# Fitting a nanobody to an actinomycete N-acetyltransferase domain protein

How does a binder grip a surface where a β-strand, with backbone groups seeking hydrogen bonds, lies beside a helix that mixes small alanines with acidic side chains? That is the problem at this site on our target, an N-acetyltransferase domain-containing protein from Actinomycetes.

Target sequence: MGRYLNRPASSGEVNDAMGSDPNHDLVPPNGLFLLARVAGRPVGCVGLRLLVPDIAEIKRMYVRPEVRGLGLGADLLAAAEDAAHALGATRTRLDTRHDLVEARRLYASHGYVEIPPYSDNPYADHWFEKRLA

Starting nanobody: QVQLVESGGGLVQAGGSLRLSCAASGFTVNVWRMEWYRQAPGKEREGVASIRNNGHGTRYADSVKGRFTISRDNAKNTVYLQMNSLKPEDTAVYYCNVAILYGGVELDYYWGQGTQVTVSA

The predicted pose of the binder on its target:
């Protein structure tokens, strides 16, 4: 079942995709989870974890459809990169499905380069990496 | 509560200049990102220029690059948009948008009311 194919994920689908301890690694000291809010309403999120001391992985990026096109995805990505740098990482990595064209465009325009698979995620088709300054 | 005070809009002749300001207050941390958007009659709202607090620098729409400059004064939590060589197609309502990052884990977004910029031929 594709989480992002042709429809927004429901709350149940998000919980299923995050099944066993979905935010375990996305907490301090070696990770974090960021929320974006408009007028107090959660409208997006992104998670971060260290894979190894110098490489962080960005996960669980989501922006609600009704607020897309306002730069929230780019903001969440930049905030996650800032957090990765603060944790000591020199690179950030992420994966995505082939049919998430907007996500792939976002990553390409923000300095991400496609690399060979680094994970066994069955829902990913593309893997990316950015070297942080 | 968070407040945004926009100023500097008005009427100007083509080729002229204006400087927009957006002062943000009512929070305990610096503004993480400020951005100017604009919306012309019958058009979709578009991003014009953005600036972040930690060295990711500035970004500009292609249509304003080289003519507009965004800058910020962190001590006043104020962002500026210097608009030079103004053209009639720059006529729009300009909106300030700020993002505040609390505790490194929460981005809260706030919008100004907008200020009218009118560029006469």
């Amino acid at each position: 079942m594709g989480r992002y194919l042709n429809r927004p994920a429901s709350s149940g689908e998000v919980n299923d995709a995050m099944g066993s301890d979905p935010n375990h690694d996305l907490v301090p000291p070696n990770g974090l989870f960021l929320l974006a809010r408009v007028a107090g309403r959660p409208v997006g999120c992104v998670g971060l974890r260290l894979l190894v001391p110098d490489i962080a992985e960005i996960k669980r990026m989501y922006v609600r459809p009704e607020v897309r096109g306002l730069g929230l995805g780019a903001d969440l990505l930049a905030a996650a990169e800032d957090a990765a740098h603060a944790l000591g990482a020199t690179r950030t990595r992420l994966d995505t499905r082939h049919d998430l064209v907007e996500a792939r465009r976002l990553y390409a325009s923000h300095g991400y380069v496609e690399i060979p698979p680094y994970s066994d995620n069955p829902y990913a088709d593309h893997w990316f990496e950015k070297r942080l300054a | 509560q968070v407040q945004l005070v926009e100023s500097g809009g008005g009427l100007v002749q083509a080729g002229g200049s204006l400087r927009l300001s957006c002062a943000a207050s009512g929070f305990t941390v610096n503004v993480w990102r400020m951005e100017w958007y604009r919306q012309a009659p019958g058009k979709e709202r578009e991003g014009v220029a953005s600036i972040r607090n930690n060295g990711h620098g500035t970004r500009y729409a292609d249509s304003v690059k080289g003519r507009f400059t965004i800058s910020r004064d962190n001590a006043k939590n104020t962002v500026y948009l210097q608009m030079n060589s103004l053209k009639p197609e720059d006529t729009a309502v300009y909106y300030c948008n700020v993002a505040i990052l609390y505790g490194g884990v929460e981005l809260d977004y706030y919008w100004g009311q907008g200020t009218q910029v009118t560029v006469s031929a």

Numbering is sequential along each chain, without an antibody scheme. Every structure and binding outcome here comes from computation rather than experiment.

Initially, the nanobody's CDR3 pairs backbone to backbone with target Leu35 and Arg37, while CDR1 and CDR2 meet the helix from Asp75 to Asp82. Each variant is built from, and compared with, the best design so far.

## 1. G104F

Is G104F, in CDR3, favourable for binding?

Result: Favourable, as predicted, and the edit is kept. Gly104 only grazes target Leu34, whereas Phe104 lies against Asp82, Ala83 and Ala86 on the helix. Small alanines plausibly leave room for a ring. Binder Trp32 also gains a hydrogen bond to target Asp82, while binder Leu107 loses contact with target Leu76.

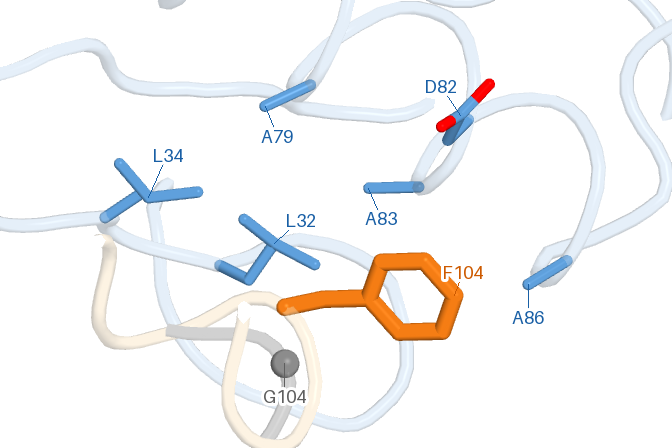
G104F, with the old side chain gray, the new one orange, and target residues including Asp82, Ala83 and Ala86 blue. In every panel, a dashed line is a polar contact in that particular model; the text follows the consensus of the predictions, so the two can differ.

## 2. L107T

How does L107T, also in CDR3, compare with the best design so far?

Result: It is predicted to underperform badly. Leu107 hydrogen-bonds through its backbone to target Leu35 and Arg37 and rests on Ala36. With threonine, no reliable binding pose emerges, suggesting that a short, polar side chain cannot support this pairing.

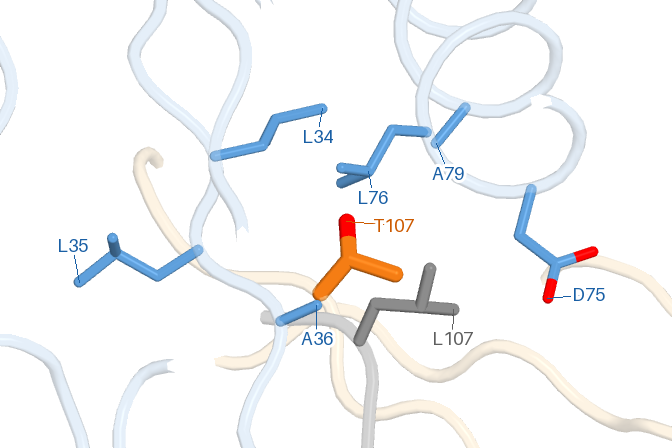
L107T beside target Leu35, Ala36 and Asp75.

## 3. D108E

Is D108E, next along CDR3, an upgrade?

Result: More of a predicted sidegrade, so Asp108 stays. Aspartate brushes target Arg37; the longer glutamate settles against it, as does binder Glu106, without evident benefit.

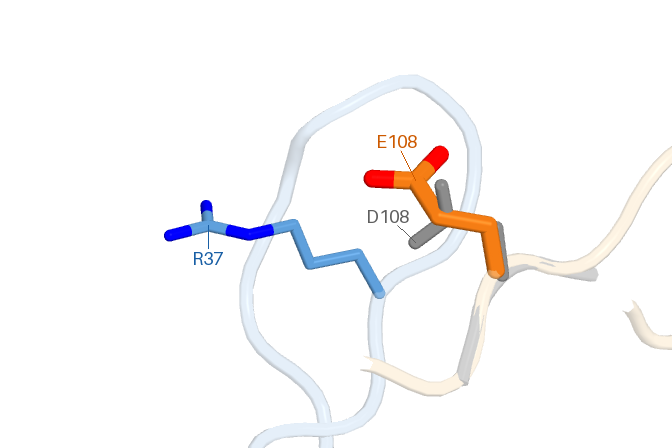
D108E beside target Arg37.

## 4. L107I

L107I: good idea or bad idea for binding?

Result: Bad idea; predicted binding drops. Isoleucine keeps leucine's contacts and adds target Leu34 and Asp75. However, binder Trp32 loses its bond to target Asp82, and binder Arg52 leaves target Ala78. Branching near the backbone may shift how the nanobody sits.

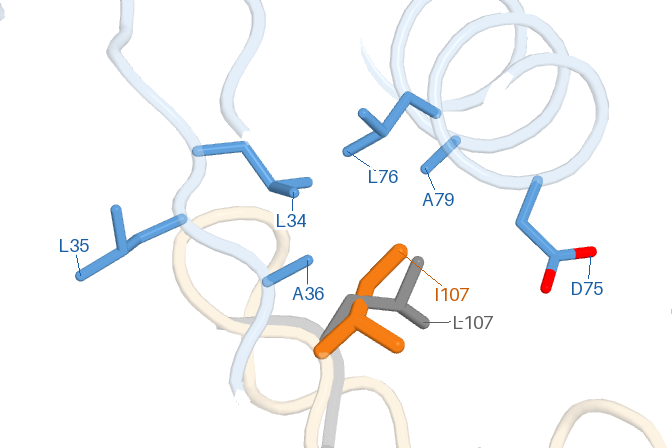
L107I among target Leu34, Ala36 and Asp75.

## 5. R52Y

In CDR2, is R52Y favourable or unfavourable?

Result: Favourable in the prediction, and carried forward. Arg52 forms a salt bridge with target Asp75; Tyr52 offers a hydrogen bond instead and still covers Ala78. Binder His56 gains contact with target Glu81. The rigid ring may seat this loop better than flexible arginine does.

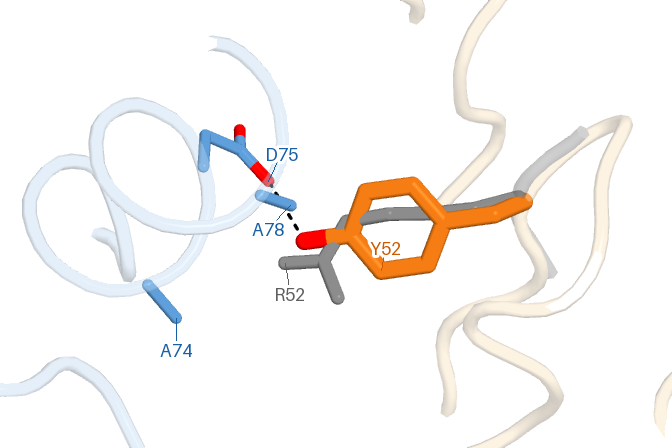
R52Y beside target Ala74, Asp75 and Ala78.

## 6. F104Y

How does F104Y measure up?

Result: It is expected to match the best design so far, and Phe104 stays. Both rings contact target Asp82, Ala83 and Ala86, so the hydroxyl appears to add little.

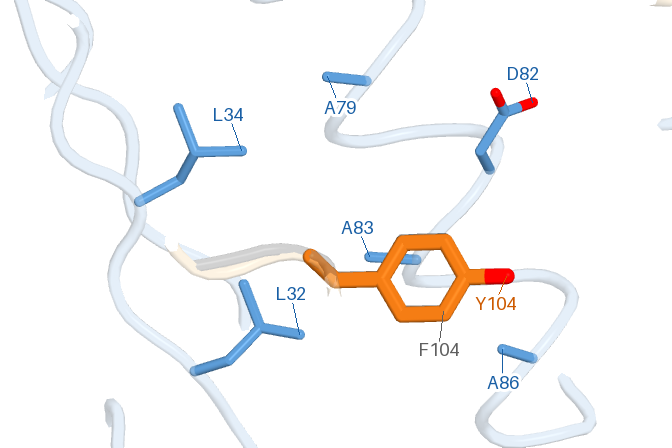
F104Y beside target Asp82, Ala83 and Ala86.

## 7. L107V

Would L107V be an upgrade?

Result: No, a large predicted downgrade. Valine loses leucine's backbone bonds and its contact with target Ala36, merely skimming Arg37, although binder His56 gains packing against target Asp82. Being hydrophobic is apparently not enough here.

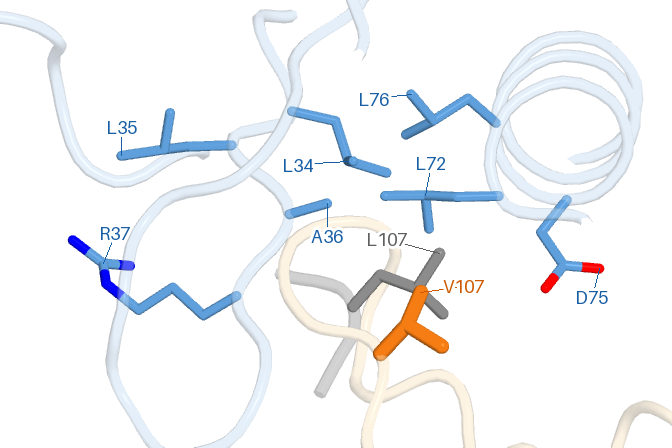
L107V near target Leu35, Ala36 and Arg37.

## 8. Y109I

Is Y109I, in CDR3, a good idea or a bad one?

Result: Good idea; predicted affinity rises, and we keep it. Isoleucine retains the backbone bond to target Arg37 and the contact with Val38, but gives up tyrosine's contacts with Leu72 and Asp75, including a hydrogen bond. Binder Glu35 also ends up near the like-charged target Asp75. These contacts do not explain the gain.

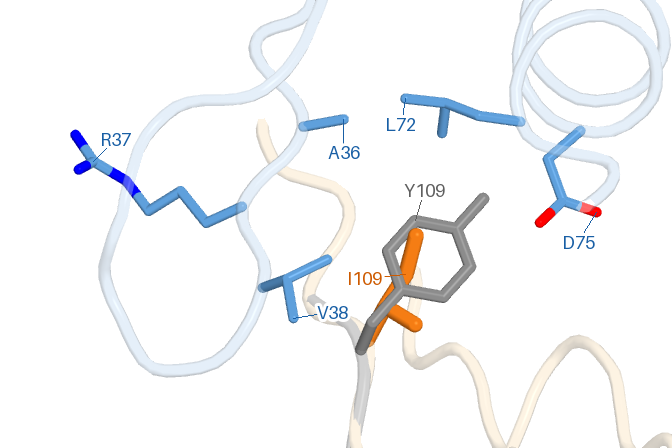
Y109I among target Val38, Leu72 and Asp75.

## 9. F104I

Does F104I favour binding?

Result: It is predicted to be unfavourable. Isoleucine touches target Leu32 and Ala83 but gives up Asp82 and Ala86, and binder Leu101 leaves target Ala79. A flat ring probably spans this helix better.

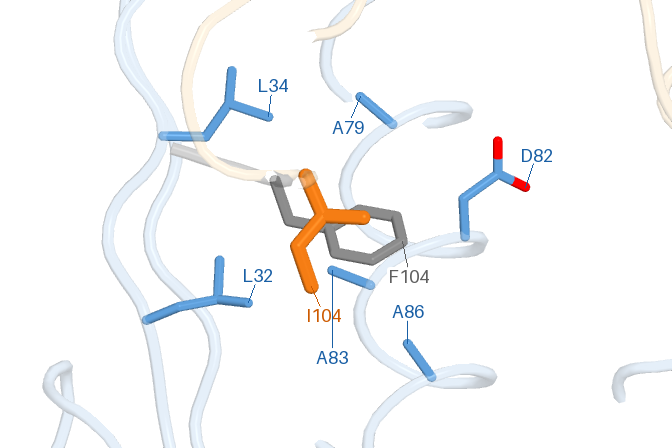
F104I near target Leu32, Ala83 and Ala86.

## 10. Y52G

How does Y52G fare against the best design so far?

Result: It is expected to underperform. Glycine loses tyrosine's hold on target Asp75 and Ala78, and binder Asn54 and His56 lose hydrogen bonds to the helix too. The side chain at 52 thus seems to help organise CDR2.

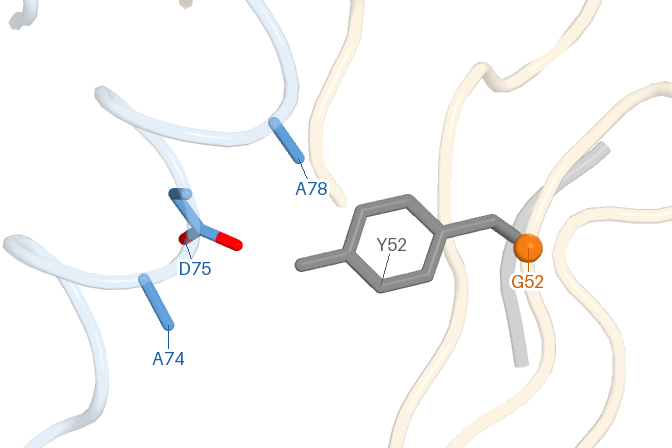
Y52G near target Asp75 and Ala78.

## 11. D108Y

Does D108Y count as an upgrade?

Result: No, a predicted downgrade. Tyrosine leans on target Arg37, which aspartate hardly reaches. That added contact leaves the decline unexplained.

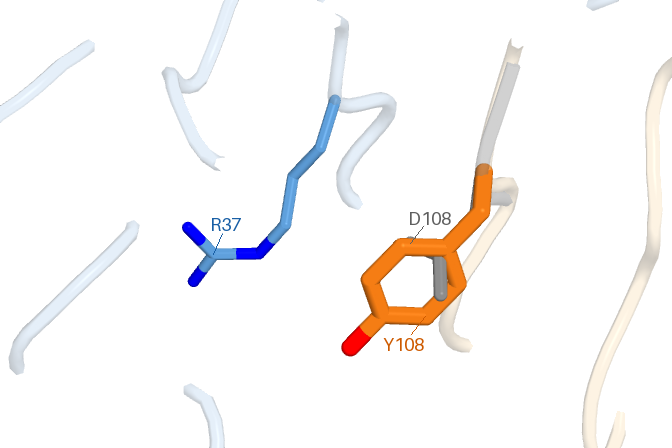
D108Y beside target Arg37.

## 12. D108I

And D108I: good idea or bad?

Result: Neither, really; modelled binding holds steady, and Asp108 remains. Both side chains only graze target Arg37, so the negative charge looks dispensable.

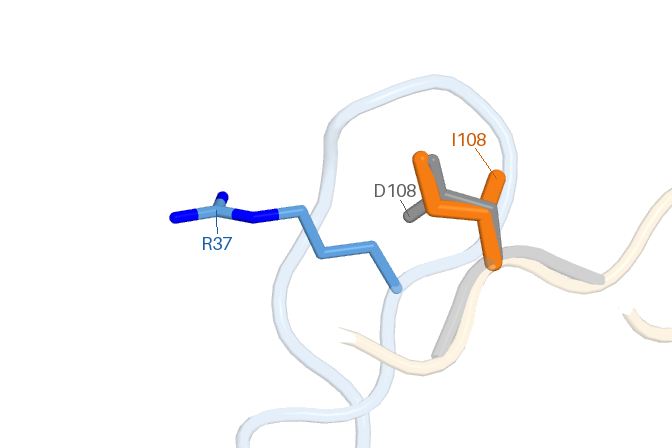
D108I beside target Arg37.

## 13. I109K

Is I109K favourable or unfavourable?

Result: Strongly unfavourable in the prediction. Lysine keeps the backbone bond to target Arg37 and forms a salt bridge with Asp75, but abandons Val38. Binder Tyr52 also loses its bond to that aspartate. The ion pair, even with new packing elsewhere, apparently cannot repay those losses.

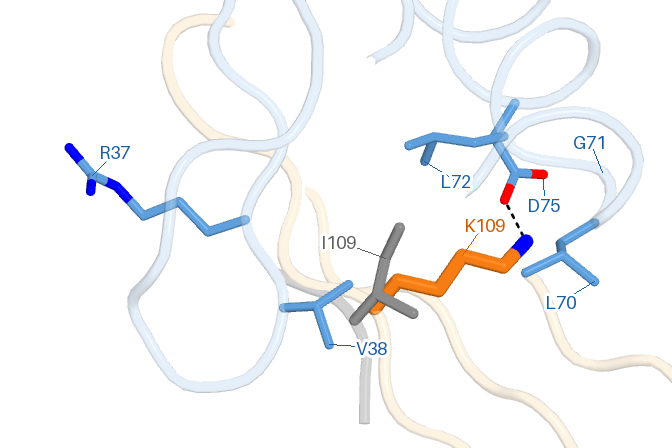
I109K among target Arg37, Val38 and Asp75.

## 14. I109P

Where does I109P stand against the best design so far?

Result: It is predicted to fall far behind. No dependable pose is found. Proline lacks a backbone NH and restricts the chain's shape, which probably disrupts the pairing Ile109 makes with target Arg37.

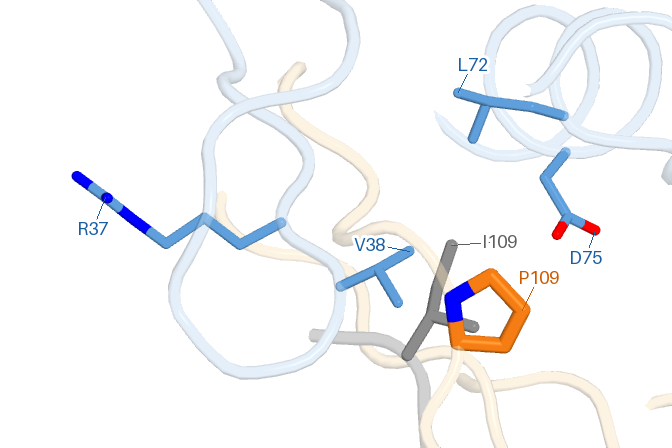
I109P laid onto the earlier design's pose, near target Arg37 and Val38.

## 15. L101E

Is L101E, earlier in CDR3, an upgrade?

Result: No, a computed downgrade. Leu101 covers target Ala79, whereas glutamate brings a negative charge close to Asp82. Repulsion and lost packing likely outweigh gains elsewhere, including a hydrogen bond from binder Arg59 to target His110.

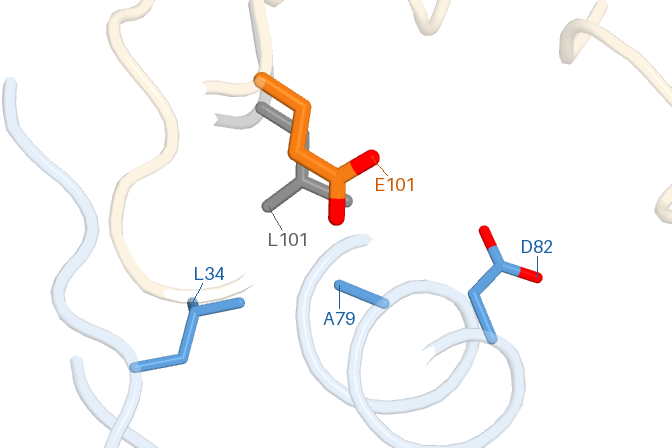
L101E near target Ala79 and Asp82.

## 16. I109R

I109R: good or bad for binding?

Result: Bad; predicted binding drops sharply. Isoleucine's fit against target Val38 gives way to a complex that cannot be placed with confidence. As with lysine, a long, charged side chain seems ill suited to this nonpolar spot.

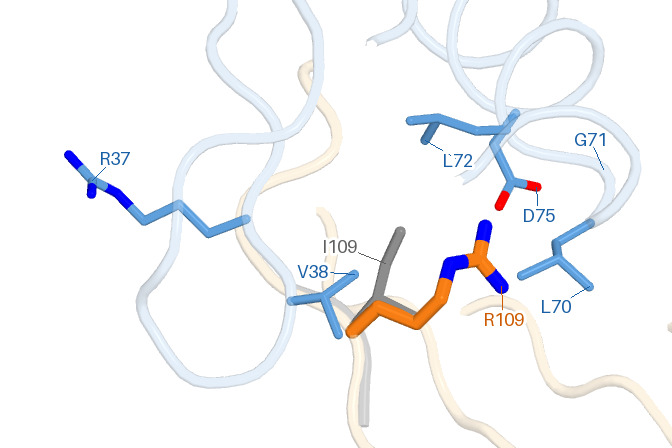
I109R laid onto the earlier design's pose, near target Val38 and Asp75.

## 17. L107E

Would L107E favour binding?

Result: It is predicted to be highly unfavourable. The variant has no convincing pose. Putting a carboxylate where leucine meets target Ala36 would presumably strip it of water, close to the acidic Asp75.

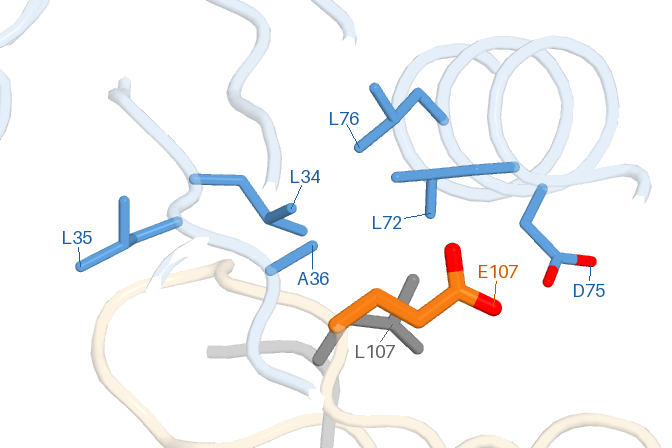
L107E laid onto the earlier design's pose, near target Ala36 and Asp75.

## 18. L107F

How does L107F compare?

Result: It is expected to underperform by a wide margin. Phenylalanine keeps leucine's contacts and adds target Asp75, Leu76 and Ala79, while binder Leu101 loses its own contact with Ala79. The ring may crowd the space between strand and helix: more contact need not mean a better fit.

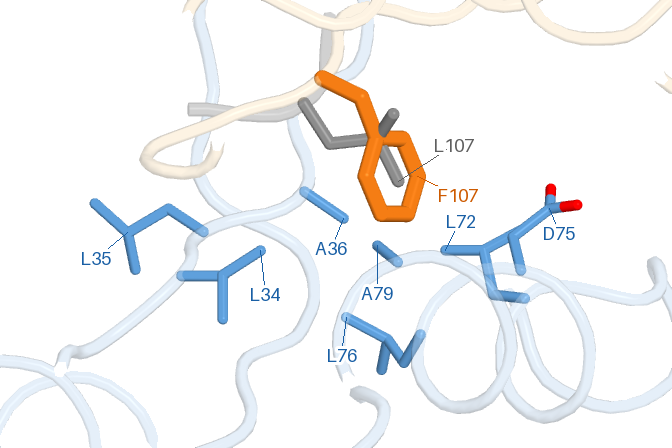
L107F among target Ala36, Asp75, Leu76 and Ala79.

## What this target wants

The best design overall carries G104F, R52Y and Y109I. It is predicted to bind far better than the start, with a confidently modelled interface.

Final sequence: QVQLVESGGGLVQAGGSLRLSCAASGFTVNVWRMEWYRQAPGKEREGVASIYNNGHGTRYADSVKGRFTISRDNAKNTVYLQMNSLKPEDTAVYYCNVAILYGFVELDIYWGQGTQVTVSA

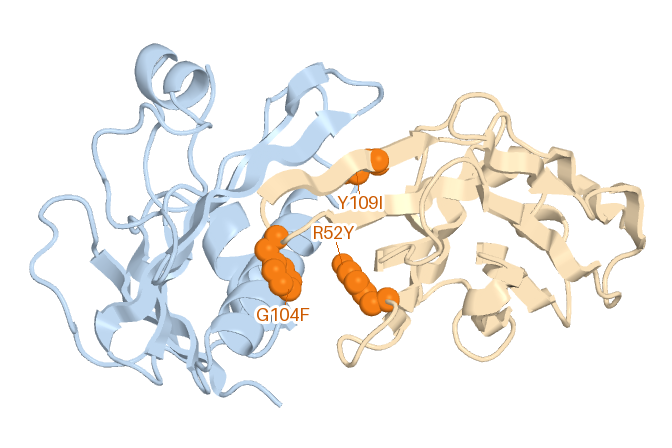
The final complex, with the target pale blue, the binder pale orange and the side chains changed from the start as orange spheres.

The predictions favour a CDR3 that pairs with target Leu35 and Arg37 through the backbones of binder Val105, Leu107 and Ile109. Leucine at 107 beats every replacement tried, even its isomer, and 109 does best with compact, nonpolar isoleucine against target Val38.

Along the helix, they favour an aromatic ring at binder position 104, nonpolar leucine at 101 and tyrosine at 52. Binder Arg33 and Tyr52 supply polar partners for target Asp75, as binder Trp32, Asn54 and His56 do for target Asp82, though among these only position 52 is varied. Binder position 108 accepts aspartate, glutamate or isoleucine, but does worse with tyrosine.

The predictions argue against charge at 107, positive charge or proline at 109, an acid at 101 and glycine at 52. They also caution against trading a well-fitting nonpolar side chain for an extra salt bridge or a longer list of contacts.